The target was a YbhB/YbcL family Raf kinase inhibitor-like protein from Lactobacillales.

Target sequence: MQLTSTGIHNGYFDDIYGGYSDALNEIGMPTYSIPFIIEQAPADTVTYAAIFYDLDAYEVTKGFPWIHWTLANLKATTVLANSSQQSPAFVQGVNTWHSPMTDNQAAEASACYGGMTPPNRDHTYTLTVFALDCSLDLEDGFYLNQLTTAMKGHILDKAVLEAKYRQFKH

Starting antibody Fv, numbered sequentially along each chain: VH: EVQLVQSGAEVKKPGSSVKVSCKASGGTLSFVYISWVRQAPGQGLEWMGVIVPYLGFINYAQKFQGRVTITADESTSTAYMELSSLRSEDTAVYYCARTDLLQNQGGSWGQGTLVTVSS VL: NFMLTQPHSVSESPGKTVTISCTRSSGRIILANVQWYQQRPGSAPTTVIYEDDKRPSGVPDRFSGSIDSSSNSASLTISGLKTEDEADYYCQSGLGYLFIKVFGGGTKLTVL

Predicted structure:
């Protein structure tokens, strides 16, 4: 299984997918989600799940990666730009903006793609997509641990796509 | 409970700068954010900006952009606010306010620092 | 990019109940935490309500906070009013993503 994205050029995600975007939600979060394409998935695949995260955030937060997007029950292999905000058929978990670390308690505003905003330097962001043999019993607003628990025993394959986003200077 | 102790009152001339300190006593600046808020005589509270040391993030109110600098020294548990090009309308009490991100109990306020700008 | 509107003043007798409103001009108030601060003359503010309806340790339970999503407003309610409650009260909301804070204009509570 392989992943590609039309949103990546010269090893970097385009500015629109992060803090330099004009596409902000009510709490001021960038929400214009990355596009990606899944190829060569196992023939018995029923759904896909994905996790989009920033491990380089660990050096800033001093103990926590940043979860930018989680999704489940995706059936399409082409995910268009801004799909997070287009009433998708897949369900979405809360990103790390639903936490005390951002002074944001509203899961509704954060059950979506949250844009890349690396504060100290360029960060590498990781998209991991899982091909699953079933649909998962998850609703919008799920937590990452609920996703990983629901996937146990159902993962047929996975693929990883990585690219950088340039430092967001404010 | 963490106590915030600010530097003492200052009298400044127009055009000069002031740097106010805010030391967290009995706590750290880890996993917190520090806001700076001022209050002119007889007026309400006015937000100036914030530092989030663990994220490396700083934001200033547009009104103060270019004149305010907020910093923190985690080794001394001290935050600083510097306001430059002082004017008479900058006469106010300047407060720091700390919010603990992991164990929020409503945050705490420093005692305030009176800055008087007069010729 | 939004304002919080509070009444300029309210007054009520000891033992009675007062409610101070805080109306947000744009964006849904339920998407950000609301704090309430009490400020007595000559003193720094102190928090009486955080995260919409929570009280810090040491704040009496006669102080309560609430959110009304239909009117896009927050309220501070003080029951069993005491003369020591005479103070200025500020609501505060913001944008969680950018840590922006916005204060209401403040309400002077007089206990007659």

All structures and binding effects described here were predicted by computation, and none was measured.

## Design 1: light-chain G96Y

Light-chain G96Y was predicted to make the antibody a weaker binder than the starting design. Gly96 in CDR-L3 had only grazed target Ile27 and Thr102. The tyrosine variant could not be modelled reliably, so a lack of room for the ring remained only a possible explanation. The starting design stayed as the current lead.

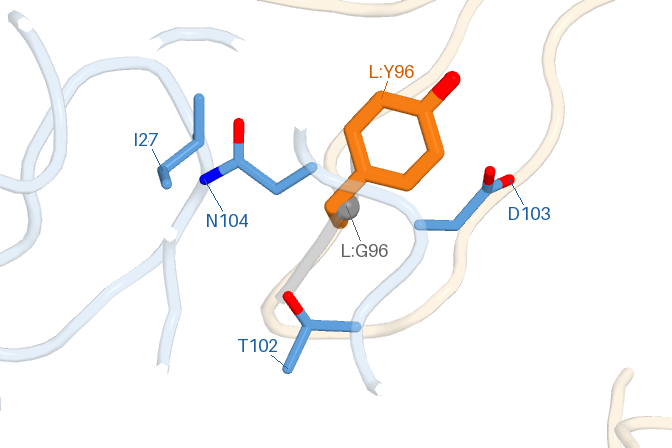
Light-chain G96Y near target Ile27, Thr102, Asp103 and Asn104, with the old side chain gray, the new one orange and target residues blue. Dashes in these pictures mark polar contacts in a single prediction; some don't hold up in repeat predictions, and the text doesn't count them.

## Design 2: heavy-chain F57I

The heavy-chain F57I variant was a keeper, with better predicted binding, and became the current lead. Both side chains rested against target His170 from CDR-H2, so that contact alone did not explain the gain. Elsewhere, light-chain Tyr97 gained a hydrogen bond to target Thr117, and heavy-chain Leu101 exchanged target Pro100 and Met101 for Asp103.

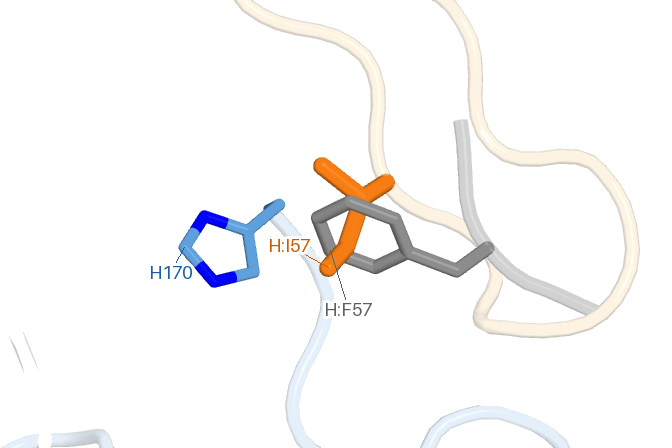
Heavy-chain F57I beside target His170.

## Design 3: light-chain L95D

Assessed for target binding, the light-chain L95D variant was predicted to bind less strongly than the current lead. Leu95 in CDR-L3 had brushed target Glu26 and Ile27. Aspartate packed against Ile27, but a negative charge probably suited neither that hydrophobic side chain nor the acidic one next to it.

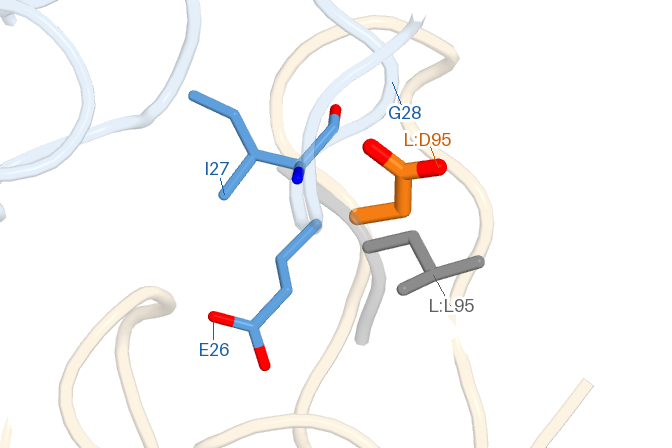
Light-chain L95D with target Glu26, Ile27 and Gly28.

## Design 4: heavy-chain G56R

When heavy-chain G56R was introduced into the current lead, predicted binding improved greatly. Gly56 in CDR-H2 had scarcely reached target His170, whereas arginine lay against target Pro119 and Asn120. No salt bridge appeared, suggesting that the long side chain helped by covering more surface. The backbone of light-chain Gly96 also gained a hydrogen bond to target Gln105. G56R was carried forward with F57I.

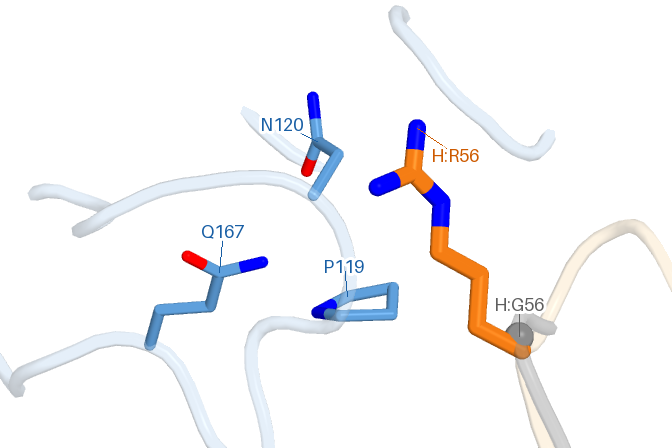
Heavy-chain G56R with target Pro119, Asn120 and Gln167.

## Design 5: heavy-chain L101K + light-chain R28H

Heavy-chain L101K + light-chain R28H rendered predicted binding far weaker than that of the current lead. In CDR-H3, lysine kept leucine's contact with target Met101, gave up Asp103, and hydrogen-bonded to the target backbone at Pro100 and Thr102. In CDR-L1, histidine still touched target Glu26 but lacked arginine's salt bridges to Glu26 and Glu108. That loss may have outweighed the new bonds, although neither replacement was tested alone.

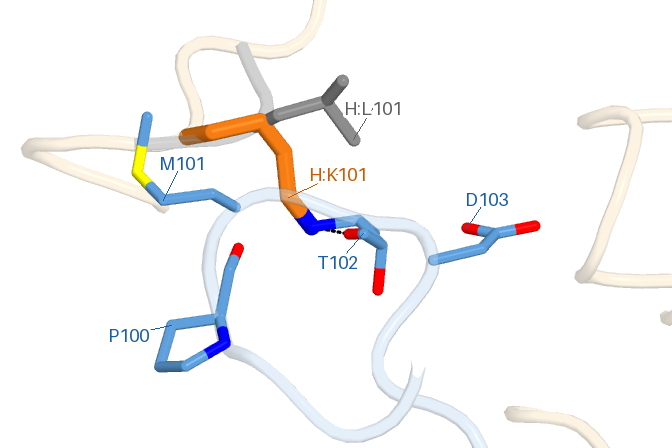
Heavy-chain L101K with target Pro100, Met101, Thr102 and Asp103.

## Design 6: heavy-chain Y33R + light-chain L31V

The heavy-chain Y33R + light-chain L31V variant was dropped, with worse computed binding than the current lead. Arginine in CDR-H1 preserved tyrosine's packing against target Asp103 and added a salt bridge. The shorter valine in CDR-L1 retained target Glu26 and Ile27 but lost Ala106 and Glu108, while heavy-chain Phe31 came away from target Thr61, Lys62 and Met101. The new charge pair apparently could not repay the lost packing.

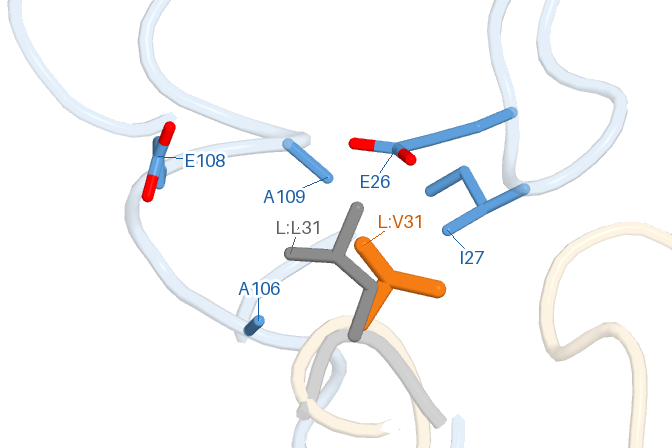
Light-chain L31V with target Glu26, Ile27, Ala106, Glu108 and Ala109.

## Design 7: heavy-chain I57F

The heavy-chain I57F variant was modelled as binding the target less strongly than the current lead. The restored phenylalanine met target His170 just as isoleucine had, while light-chain Phe99 lost contact with target Asp103. Together with design 2, this suggested that the smaller, branched side chain fitted better, with or without heavy-chain Arg56 beside it.

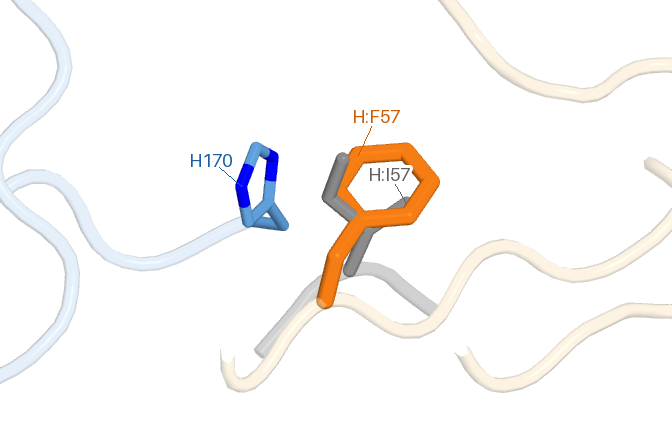
Heavy-chain I57F beside target His170.

## Design 8: heavy-chain L55W

When heavy-chain L55W was introduced into the current lead, predicted binding was greatly weakened. Leu55 in CDR-H2 had sat against target Trp66. Tryptophan instead contacted target Thr61, Pro100 and Met101 and hydrogen-bonded to the Thr61 backbone. The antibody shifted on the target, and heavy-chain Phe31 lost its packing, so the bulky ring probably made its contacts by disturbing a better arrangement.

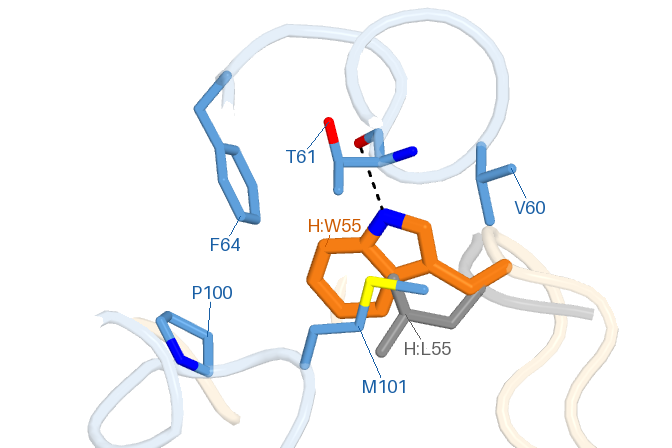
Heavy-chain L55W, with the old binder laid onto the new pose, near target Val60, Thr61, Phe64, Pro100 and Met101.

## Design 9: heavy-chain I57Y + light-chain R28Y

Heavy-chain I57Y + light-chain R28Y was predicted to leave the antibody a much weaker binder than the current lead. Isoleucine had contacted target His170, and arginine had paired with target Glu26 and Glu108. No dependable structure emerged to show what the tyrosines did. An aromatic ring at heavy-chain position 57 and a lost positive charge at light-chain position 28 could both have contributed.

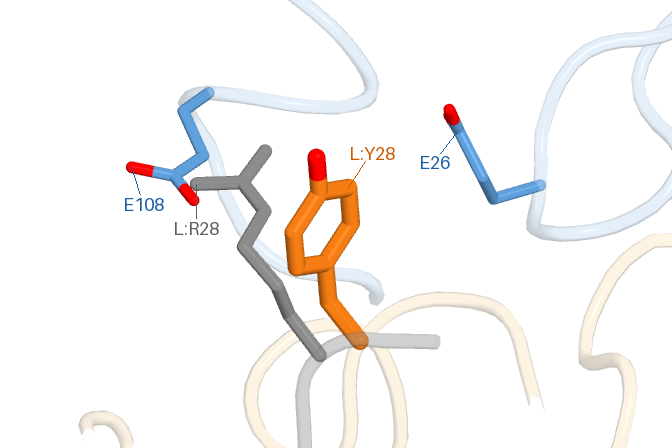
Light-chain R28Y with target Glu26 and Glu108.

## Design 10: light-chain R28D

The light-chain R28D variant was discarded, with far worse predicted binding than the current lead. Aspartate only skimmed target Glu26, losing the backbone hydrogen bond to it and the salt bridges to both Glu26 and Glu108. Reversing the charge probably turned attraction to this acidic patch into repulsion.

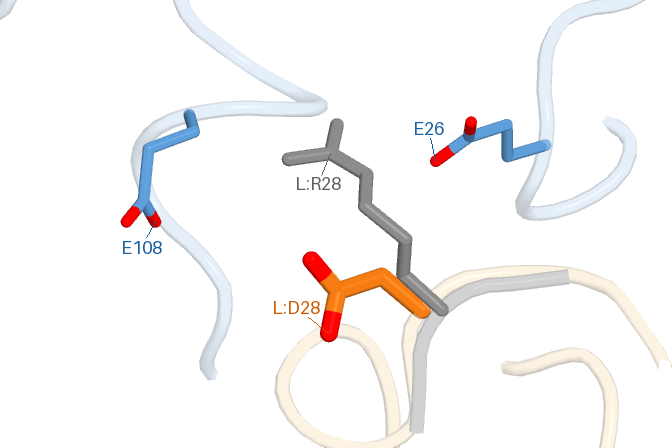
Light-chain R28D with target Glu26 and Glu108.

## Design 11: light-chain R28N

For the light-chain R28N variant, computed binding was weaker than for the current lead. Asparagine made no lasting target contact in place of arginine's salt bridges. The penalty was smaller than with aspartate, consistent with a neutral residue losing the attraction without adding repulsion.

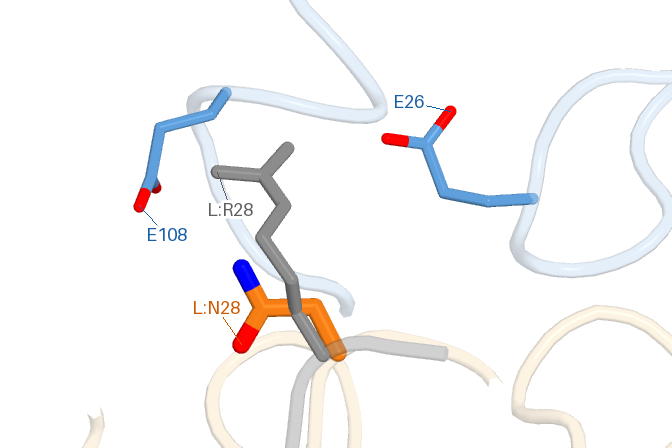
Light-chain R28N with target Glu26 and Glu108.

## Design 12: heavy-chain L101Y + light-chain R28K

When heavy-chain L101Y + light-chain R28K was introduced into the current lead, predicted binding fell sharply. Tyrosine lay against target Pro100 and Met101, where leucine had met Met101 and Asp103. Lysine kept the positive charge but hardly reached target Glu26 and formed neither salt bridge, hinting that arginine's longer, forked side chain mattered. Heavy-chain Phe31 and Leu102 also lost packing, and the cost could not be assigned to either replacement alone.

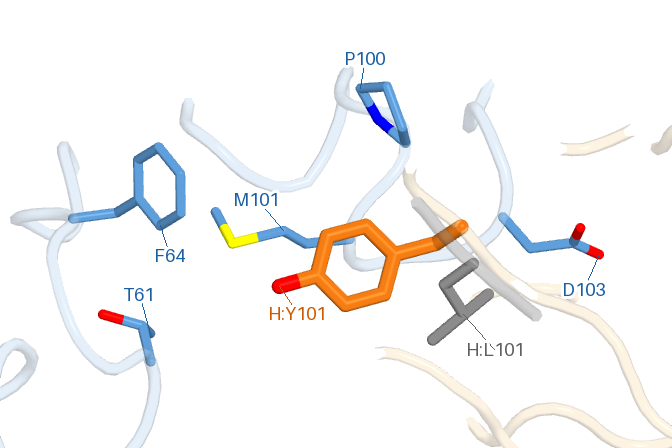
Heavy-chain L101Y with target Thr61, Phe64, Pro100, Met101 and Asp103.

## Design 13: heavy-chain Y54I

Heavy-chain Y54I made the antibody a weaker predicted binder than the current lead. Tyr54 in CDR-H2 had both packed against target Met101 and hydrogen-bonded to its backbone. Isoleucine touched target Thr61 and Met101, but its side chain had no polar group to make that bond, which probably accounted for part of the loss. Heavy-chain Leu101 and Leu102 also lost contact with Met101.

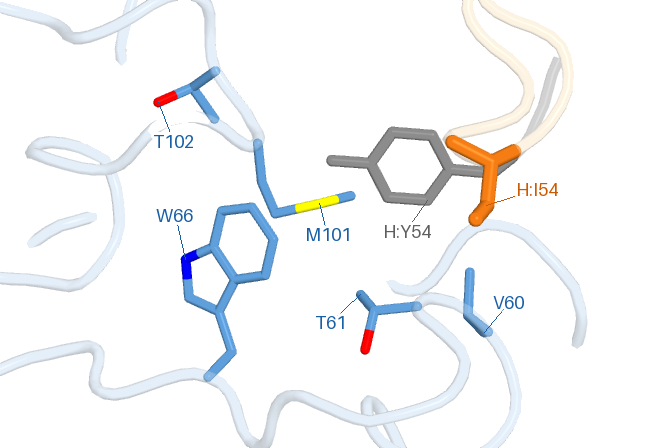
Heavy-chain Y54I with target Val60, Thr61, Trp66, Met101 and Thr102.

## Design 14: heavy-chain Y33D

The heavy-chain Y33D variant was dropped, as it was predicted to bind far worse than the current lead. Tyr33 had rested against target Asp103, while aspartate held no consistent target contact. The replacement removed the ring's packing and probably added repulsion from Asp103.

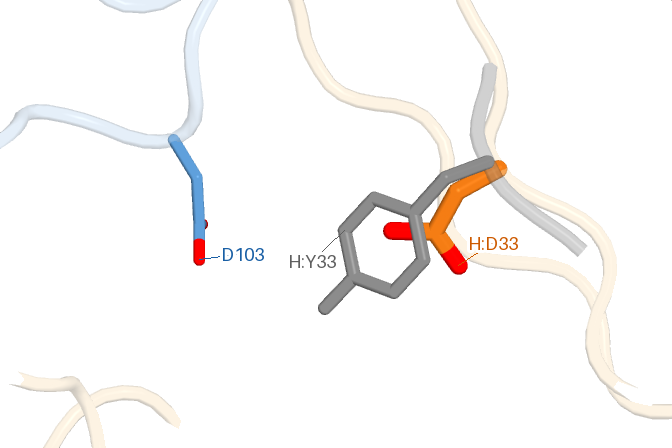
Heavy-chain Y33D with target Asp103.

## Design 15: light-chain L31G

Assessed against the target, the light-chain L31G variant bound less strongly than the current lead in the prediction. Leu31 had nestled among target Glu26, Ile27, Ala106 and Glu108, whereas glycine made only glancing contact with Ile27, Ala106 and Ala109. New hydrogen bonds elsewhere did not compensate, suggesting that this spot needed a side chain large enough to fill it.

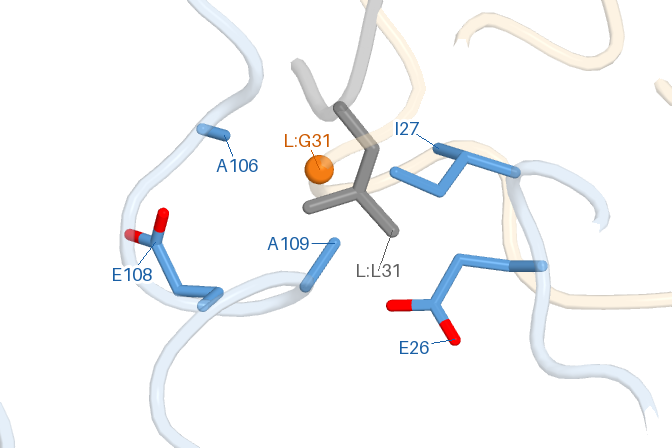
Light-chain L31G with target Glu26, Ile27, Ala106, Glu108 and Ala109.

## Design 16: heavy-chain G107P + light-chain L95I

When heavy-chain G107P + light-chain L95I was introduced into the current lead, predicted binding improved, and both replacements were carried forward. Isoleucine settled against target Ile27, which leucine had only brushed, and did so without the charge that aspartate had brought in design 3. Neither glycine nor proline at position 107 steadily touched the target, though proline may have stiffened CDR-H3. Heavy-chain Tyr33 also gained a hydrogen bond to target Asp103. The share of each replacement remained unresolved.

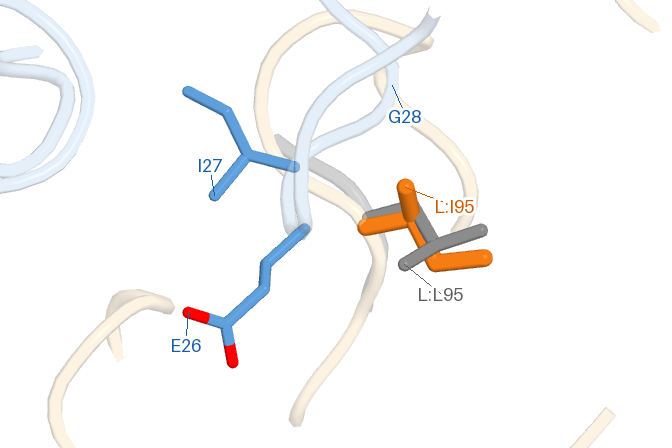
Light-chain L95I with target Glu26, Ile27 and Gly28.

## Design 17: heavy-chain L101V

Heavy-chain L101V was predicted to render the antibody a weaker binder than the current lead. Valine kept target Met101 but exchanged Asp103 for Pro100, and neighbouring heavy-chain Leu102 lost its contact with Met101. The shorter side chain may have fitted this target loop less well, although gains elsewhere left the explanation uncertain.

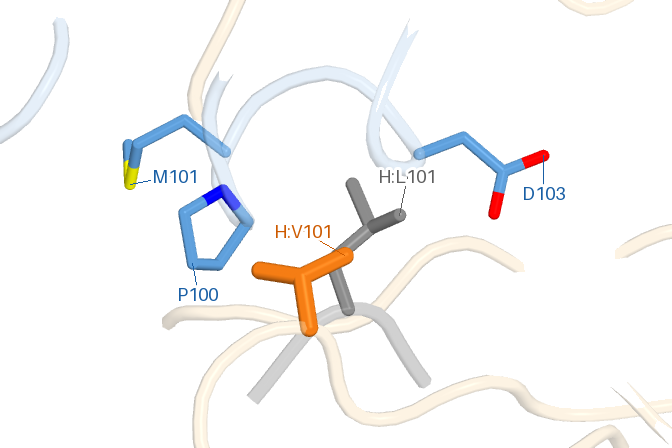
Heavy-chain L101V with target Pro100, Met101 and Asp103.

## The final design and what the target favored

Design 16 was the best overall, with far stronger predicted binding than the start and a confidently modelled interface. It carried heavy-chain F57I + G56R + G107P and light-chain L95I.

Final sequence: VH: EVQLVQSGAEVKKPGSSVKVSCKASGGTLSFVYISWVRQAPGQGLEWMGVIVPYLRIINYAQKFQGRVTITADESTSTAYMELSSLRSEDTAVYYCARTDLLQNQGPSWGQGTLVTVSS VL: NFMLTQPHSVSESPGKTVTISCTRSSGRIILANVQWYQQRPGSAPTTVIYEDDKRPSGVPDRFSGSIDSSSNSASLTISGLKTEDEADYYCQSGIGYLFIKVFGGGTKLTVL

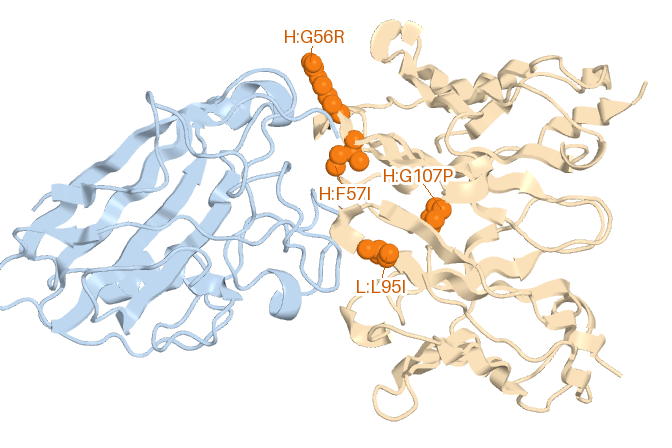
The whole final complex, with the target pale blue, the binder pale orange and side chains that differ from the start as orange spheres.

On the light chain, the predictions favored arginine at position 28 to bridge target Glu26 and Glu108, and leucine at 31 to fill the space beside them. They also favored glycine over tyrosine at 96, and isoleucine at 95 against target Ile27, tested only alongside heavy-chain Pro107. Light-chain Tyr97, spread across target Ile27 to Pro30, and light-chain Lys101, paired with target Asp103, also formed part of the interface but were never varied.

On the heavy chain, the predictions favored Tyr33, Tyr54 and Leu101 around the target loop bearing Met101 and Asp103, with both tyrosines supplying hydrogen bonds as well as packing. In CDR-H2 they favored the reach of Arg56 toward target Pro119 and Asn120, flanked by medium-sized aliphatic residues: Leu55 against target Trp66 and Ile57 against target His170.

The predictions disfavored acidic residues near the target's own carboxylates, aromatic bulk at heavy-chain positions 55 and 57, and shortening the leucines at light-chain 31 or heavy-chain 101. A new hydrogen bond or salt bridge often failed to improve predicted binding when established packing or charge pairs were lost in the same design.